# Minibinder design against programmed cell death protein 5

Target sequence: MMNSMLSQILDQNARARLNNLALVKPEKATKVEQMLVTMAQKGQIAERMTEAQLVEVLGKISETSQKTKVKFERRRVMDSDSD

Starting binder sequence: SEEEEEKYRELLKEAFDEAKENLREAKEENKGKKNGKWIGMFLDQMLEEVDRMEEEYAKLPPTEEVVEKAEEELIDLLDLTGEGYSEKERKLNQ

The predicted pose of the binder on its target:
């Protein structure tokens, strides 16, 4: 059921890219798939997502992760650098 | 003690607030740009996930261990590819 809906949401190349992610990080791929299905159920999707769009979206979100990680690490360094 | 609990409760709040602020900034930065609609829709759902995570962590005793776990889970949630996604890797895997 989810695979049928994903084929309506993703073009063939985007689907293949997500399948490659599932081989390496299945829990991450499942999260992305769930987000896409939720968007489709809300009627937010007007056309199929291309592979290029998927790659760019994931990259932008990963930049947010790195920014947040740096902030958490800076806080820990300040706490431990008292000597 | 109650002082330590208040300290860690505040640190939890700061961690979740930082994650949400960064997601909101990313949404605004990409508004009206290439793929901004897709980026915004994903970021909205991630904000919902962060809110749900914050609610679950509010049920836990506020300890240093809980704060560290929350920070790790936030980073893991925000990194959808499981590793910093490099520009080079995006191009090579095309």
């Amino acid at each position: 059921m989810m695979n049928s809906m994903l084929s309506q949401i993703l073009d063939q190349n985007a689907r293949a890219r997500l399948n490659n992610l599932a081989l390496v990080k299945p829990e991450k791929a499942t999260k992305v798939e769930q987000m896409l299905v939720t968007m489709a159920q809300k009627g937010q999707i007007a056309e199929r997502m291309t592979e290029a769009q998927l790659v760019e979206v994931l990259g932008k979100i990963s930049e947010t992760s790195q920014k947040t990680k740096v902030k958490f690490e800076r806080r820990r360094v300040m706490d431990s650098d008292s000597d | 003690s109650e002082e330590e609990e208040e300290k860690y409760r505040e640190l939890l709040k700061e961690a979740f607030d930082e994650a949400k602020e960064n997601l909101r900034e990313a949404k605004e930065e990409n508004k009206g740009k290439k793929n901004g609609k897709w980026i915004g829709m994903f970021l909205d759902q991630m904000l919902e996930e962060v809110d749900r995570m914050e609610e679950e962590y509010a049920k836990l005793p506020p300890t240093e261990e809980v704060v560290e776990k929350a920070e790790e889970e936030l980073i893991d949630l925000l990194d959808l590819t499981g590793e910093g996604y490099s520009e080079k890797e995006r191009k090579l895997n095309q």

All structures and binding outcomes described here were computed, not measured.

## Round 1: Q45M

Put simply, Q45M left the binder's predicted grip on the target about as it was. In the binder's second helix, Gln45 lay against target Met35, Thr38 and Met39 and hydrogen-bonded to the Met35 backbone. Methionine kept those neighbours but could not make that bond. Extra nonpolar surface may have offset the loss. The starting design remained the current lead.

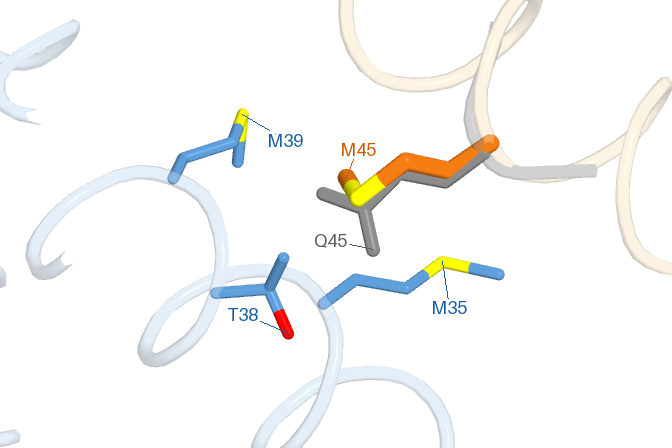
Q45M beside target Met35, Thr38 and Met39, with the old side chain gray, the new one orange and target residues blue. Each close-up shows one of several predicted models, with close polar atoms joined by dashes; the text counts only contacts that most of the models share.

## Round 2: M46L

The model suggested that M46L raised affinity for the target. Binder Met46, also in the second helix, had touched Ile61 of the target, and leucine reached both Ile61 and Met35. A branched, less flexible side chain plausibly settled more readily against this hydrophobic surface. The variant became the current lead.

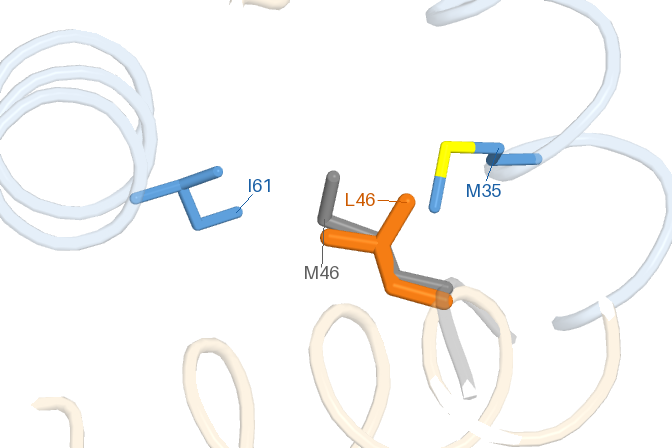
M46L with target Met35 and Ile61.

## Round 3: A26E/K37L/L78M

With A26E/K37L/L78M engineered in, the target was predicted to find the binder an essentially unchanged partner. In the first helix, Glu26 replaced an alanine that grazed target Thr64, bringing a negative charge near target Glu63. Binder Leu37 lost the lysine's faint contact with target Gln44. In the third helix, Met78 met target Ser65 and Thr68 just as leucine had. Small effects may have cancelled, and none of the changes was kept.

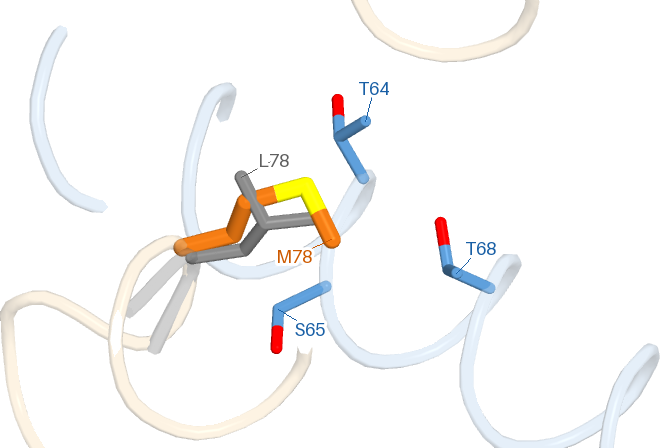
L78M with target Thr64, Ser65 and Thr68.

## Round 4: A19S/F42M

When A19S/F42M was made, predicted binding went down. Binder Ser19 only brushed target Thr68 and Phe72. Binder Phe42, in the second helix, had sat among target Val32, Met35, Leu36, Met39, Val57 and Ile61, and methionine lost touch with Val32, Leu36 and Val57. Poorer filling of this hydrophobic pocket was the likelier cause, although the changes were not separated. The current lead stood.

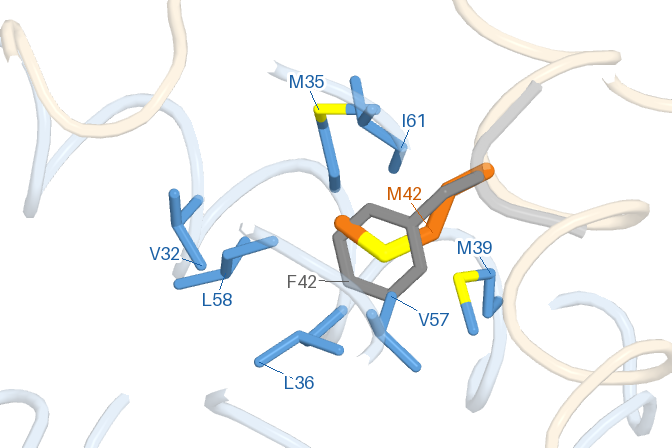
F42M among target Val32, Met35, Leu36, Met39, Val57, Leu58 and Ile61.

## Round 5: N22D/E64K/I75L

For predicted binding, N22D/E64K/I75L was beneficial. In the binder's first helix, Asp22 kept the asparagine's contact with target Lys67 and its hydrogen bond to Thr68. It added a bond to the Thr68 backbone and a salt bridge to target Lys71, so an acid seemed well suited to this basic stretch.

In the third helix, Leu75 stayed against target Thr68, Lys69 and Phe72 but lost a backbone hydrogen bond to Ser65. Binder position 64 had no lasting target contact with either side chain. No change could be credited alone, and all three entered the current lead.

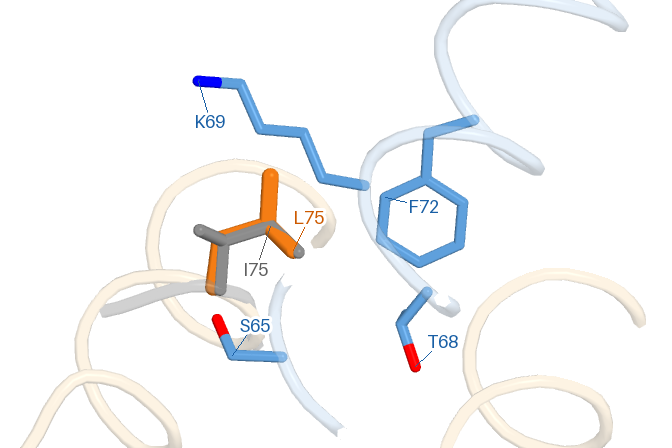
I75L with target Ser65, Thr68, Lys69 and Phe72.

## Round 6: E71M

By the model's reckoning, the E71M variant was about as good a binder as the current lead. Glu71, in the binder's third helix, had rested against target Phe72 and formed salt bridges with Arg75 and Arg76. Methionine kept only the Phe72 contact. Those bridges may have been worth little, as is common for solvent-exposed ion pairs, or nonpolar contact may have compensated. Glu71 was retained.

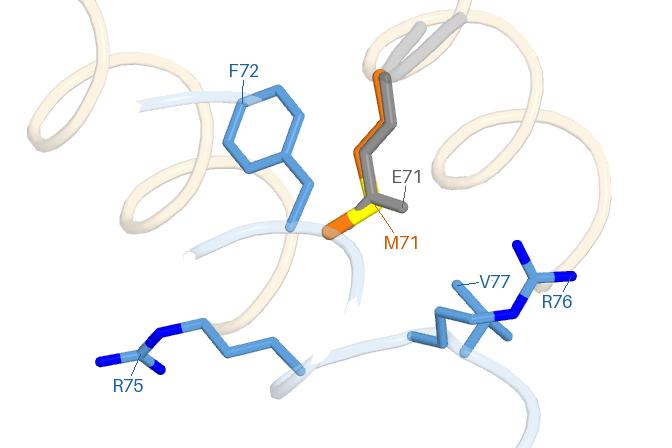
E71M with target Phe72, Arg75, Arg76 and Val77.

## Round 7: F42W

In short, F42W was predicted to make the binder stick far less tightly. Tryptophan touched all of the phenylalanine's partners, plus target Leu54 and Leu58. Around it, however, binder Trp38 lost target Leu36, binder Gln45 lost its hydrogen bond to the Met35 backbone, and binder Glu49 lost its salt bridge to target Lys31. The larger ring probably crowded the pocket and displaced its neighbours. Phe42 stayed.

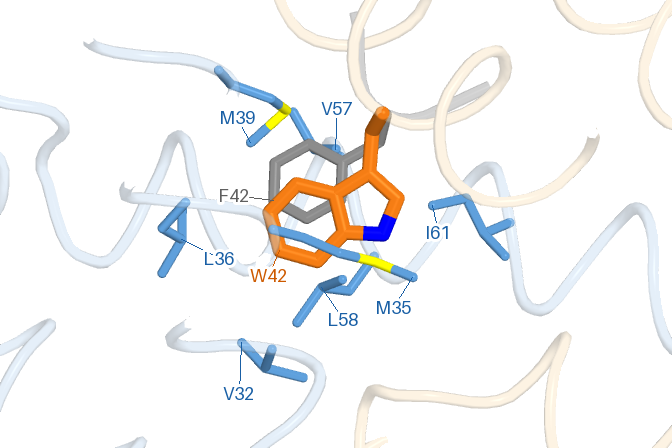
F42W among target Val32, Met35, Leu36, Met39, Val57, Leu58 and Ile61.

## Round 8: A26S/F42L/L75F

The model suggested that A26S/F42L/L75F left affinity much lower than before. Binder Ser26 added a hydrogen bond to target Thr64, but Leu42, like methionine earlier, failed to reach target Val32, Leu36 and Val57. Binder Phe75 kept only target Lys69, giving up Thr68 and Phe72. Either hydrophobic substitution could have been costly, and the result was consistent with a pocket sized for phenylalanine at position 42. Nothing was carried forward.

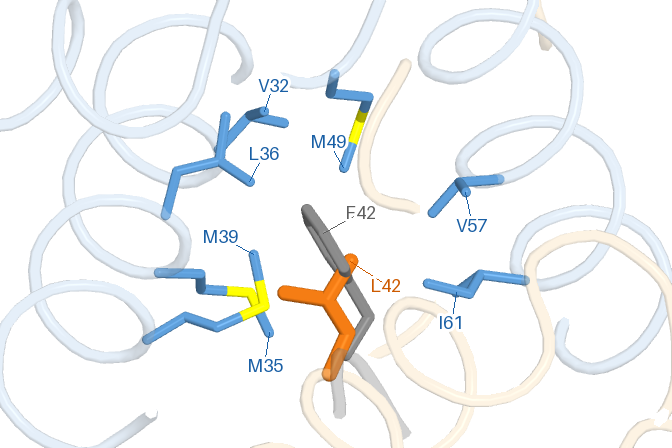
F42L among target Val32, Met35, Leu36, Met39, Met49, Val57 and Ile61.

## Round 9: E29N

With E29N built in, the binder was expected to be much the same partner for the target. Glu29, in its first helix, had only skimmed target Lys67, and asparagine made no persistent contact. The charge at this peripheral position seemed to contribute little. The current lead was unchanged.

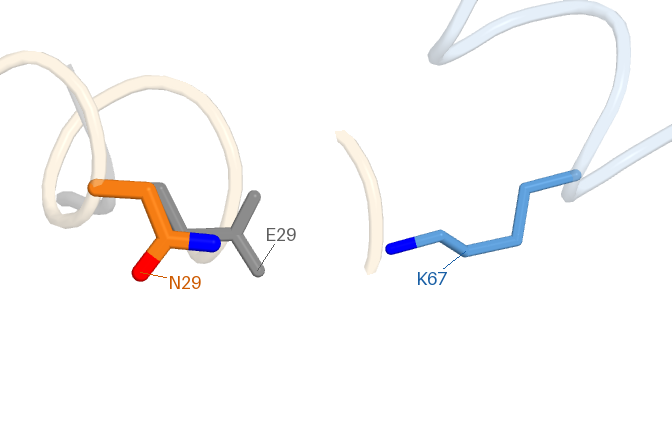
E29N near target Lys67.

## Round 10: E18D/A19Y/E25N

Making E18D/A19Y/E25N sent predicted binding sharply down. All three lay in the binder's first helix. Asp18 preserved the glutamate's contact with target Lys71 and its salt bridge to Arg75. Tyr19 pressed against target Thr68, which alanine had hardly reached, and Asn25 gave up a salt bridge to target Lys67. Added bulk at 19 or lost charge at 25 could have explained the drop. The set was discarded.

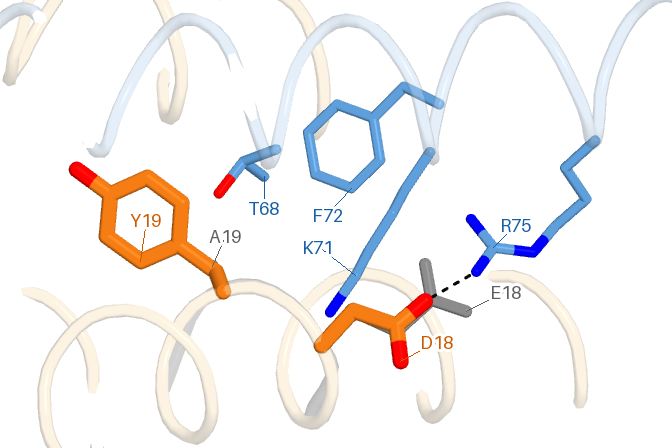
E18D and A19Y with target Thr68, Lys71, Phe72 and Arg75.

## Round 11: Q45S/L46F

For computed binding, Q45S/L46F was harmful. Binder Ser45 still touched target Met35 but lost the backbone hydrogen bond and the contacts with Thr38 and Met39. Binder Phe46 met target Met35 and Ile61, as leucine had, while binder Trp38 and Leu80 lost target Met39 and Met35, respectively. Serine may have been too short, phenylalanine too bulky, or both. Neither change was kept.

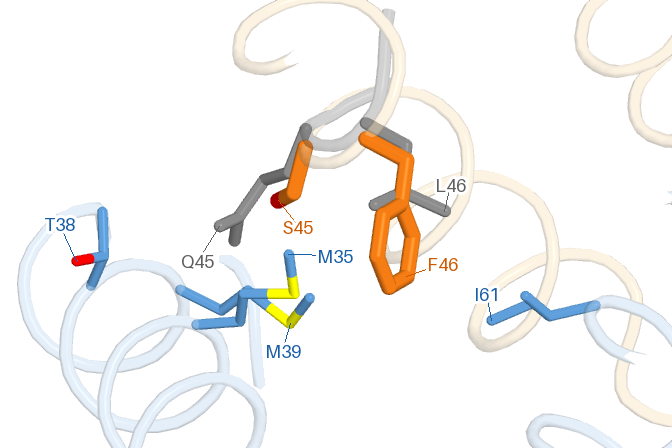
Q45S and L46F with target Met35, Thr38, Met39 and Ile61.

## Round 12: E18D/E83N

By the model's reckoning, the E18D/E83N variant was a stronger binder than the current lead. Binder Asp18 again kept the contacts with target Lys71 and Arg75, while loop position 83 had no stable target contact before or after. Binder Leu11 gained a contact with Arg75, but that had also appeared in variants predicted to be weaker, so the contacts did not explain the gain. The result did cast suspicion on A19Y or E25N in round 10. Both new changes joined the current lead.

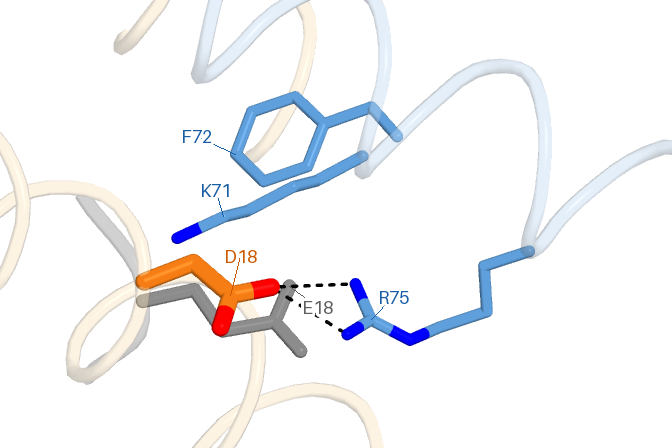
E18D with target Lys71, Phe72 and Arg75.

## Round 13: M41T

Simply put, M41T greatly loosened the binder's predicted hold. In the second helix, threonine still touched target Met39 and Gln44, as methionine had, but nearby binder Trp38 lost target Leu36. A short, β-branched residue offers less nonpolar surface and suits a helix less well, either of which may have mattered. Met41 was retained.

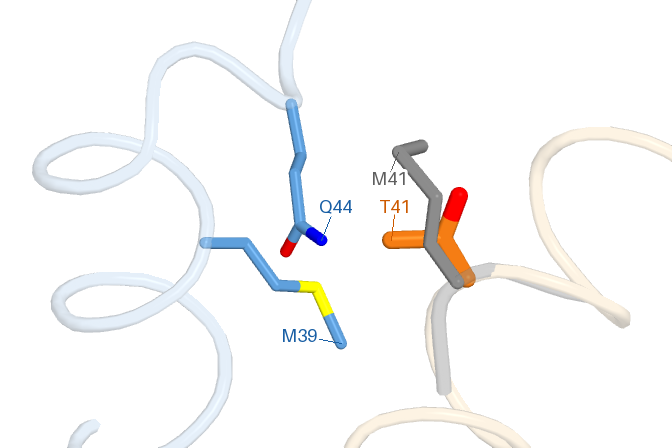
M41T with target Met39 and Gln44.

## Round 14: E29I

The model suggested that E29I lowered affinity. Like asparagine, isoleucine at binder position 29 lost the faint contact with target Lys67. Since asparagine had been tolerated, lost charge alone was an unlikely cause. Contacts shifted elsewhere, with binder Leu46 losing target Ile61, but they gave no clear explanation. The current lead stood.

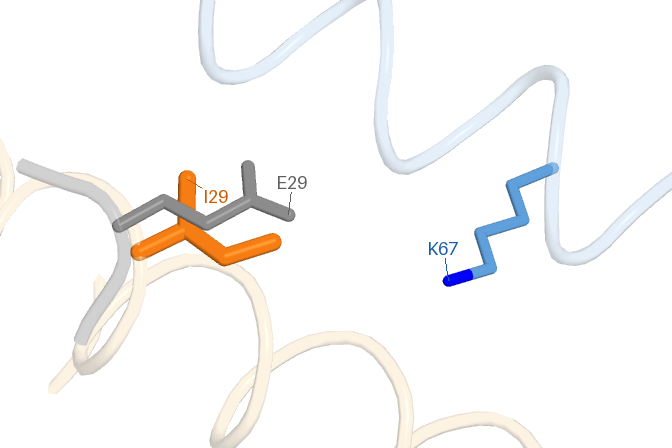
E29I near target Lys67.

## Round 15: L43P

With L43P engineered in, the target was predicted to find the binder a far looser partner. Proline made firmer contact with target Ile61 than leucine had, but binder Trp38 lost target Leu36 and Gln53, and binder Leu46 lost Ile61. Proline lacks the backbone NH that a helix needs, so it probably distorted the second helix right beside Phe42. The change was dropped.

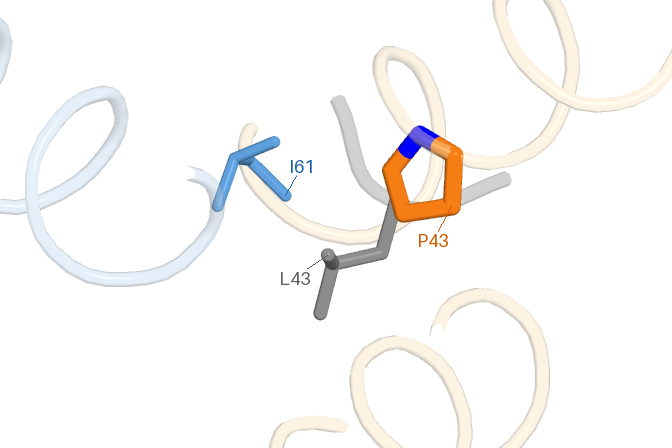
L43P with target Ile61.

## Round 16: L46M

When L46M restored the original residue, predicted binding fell. This time binder Met46 touched both target Met35 and Ile61, just as leucine did, so reaching Met35 could not fully explain leucine's advantage. Shape or lower flexibility was the more plausible reason. The reversal agreed with round 2, and Leu46 stayed.

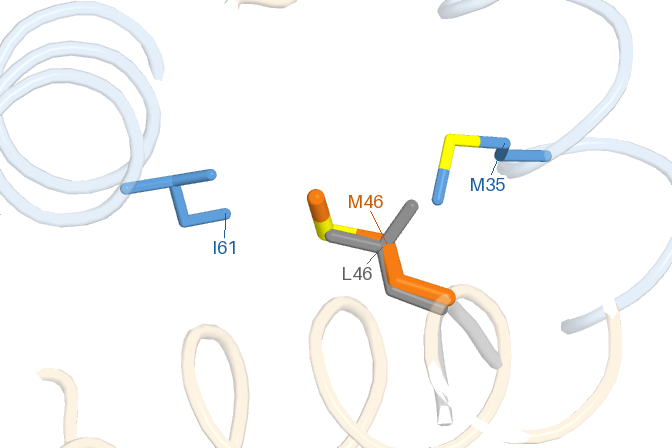
L46M with target Met35 and Ile61.

## The final design

The best design came from round 12 and carried E18D/N22D/M46L/E64K/I75L/E83N. It was predicted to bind far better than the start, with a confidently modelled interface.

Final binder sequence: SEEEEEKYRELLKEAFDDAKEDLREAKEENKGKKNGKWIGMFLDQLLEEVDRMEEEYAKLPPTKEVVEKAEEELLDLLDLTGNGYSEKERKLNQ

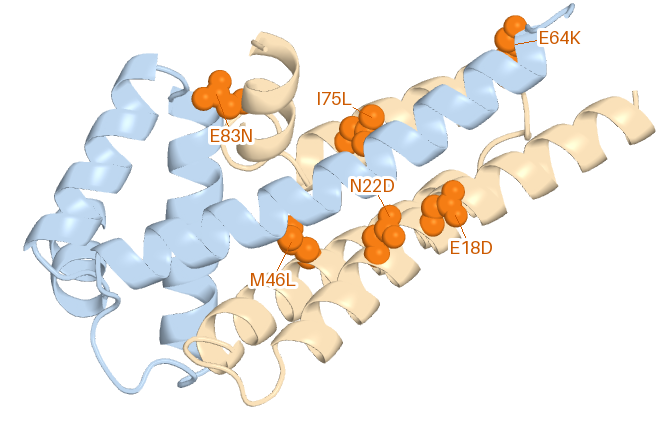
The final complex, with the target pale blue, the binder pale orange and side chains that differ from the start as orange spheres.

## What the target wants from a binder

The predictions favored an intact second helix presenting well-fitted hydrophobic side chains to the target surface around Met35, Met39 and Ile61. That meant phenylalanine at binder position 42, leucine at 46 and methionine at 41, with a long side chain, glutamine or methionine, at 45. Binder Trp38, Ile39 and Leu80 extended this patch but were never varied.

Along the target's basic stretch from Lys67 to Arg76, the favored designs carried acids at binder positions 18, 22 and 25, a small residue at 19, and leucine at 75 against target Phe72. That evidence came from combined changes and was less certain. The charges at binder positions 29 and 71 appeared dispensable.

The predictions argued against tryptophan and probably smaller side chains at 42, threonine at 41, proline at 43 and isoleucine at 29. Bulky aromatics at 19, 46 and 75 were also suspect. Reaching more target residues did not help the predicted binding when neighbouring contacts were lost in the process.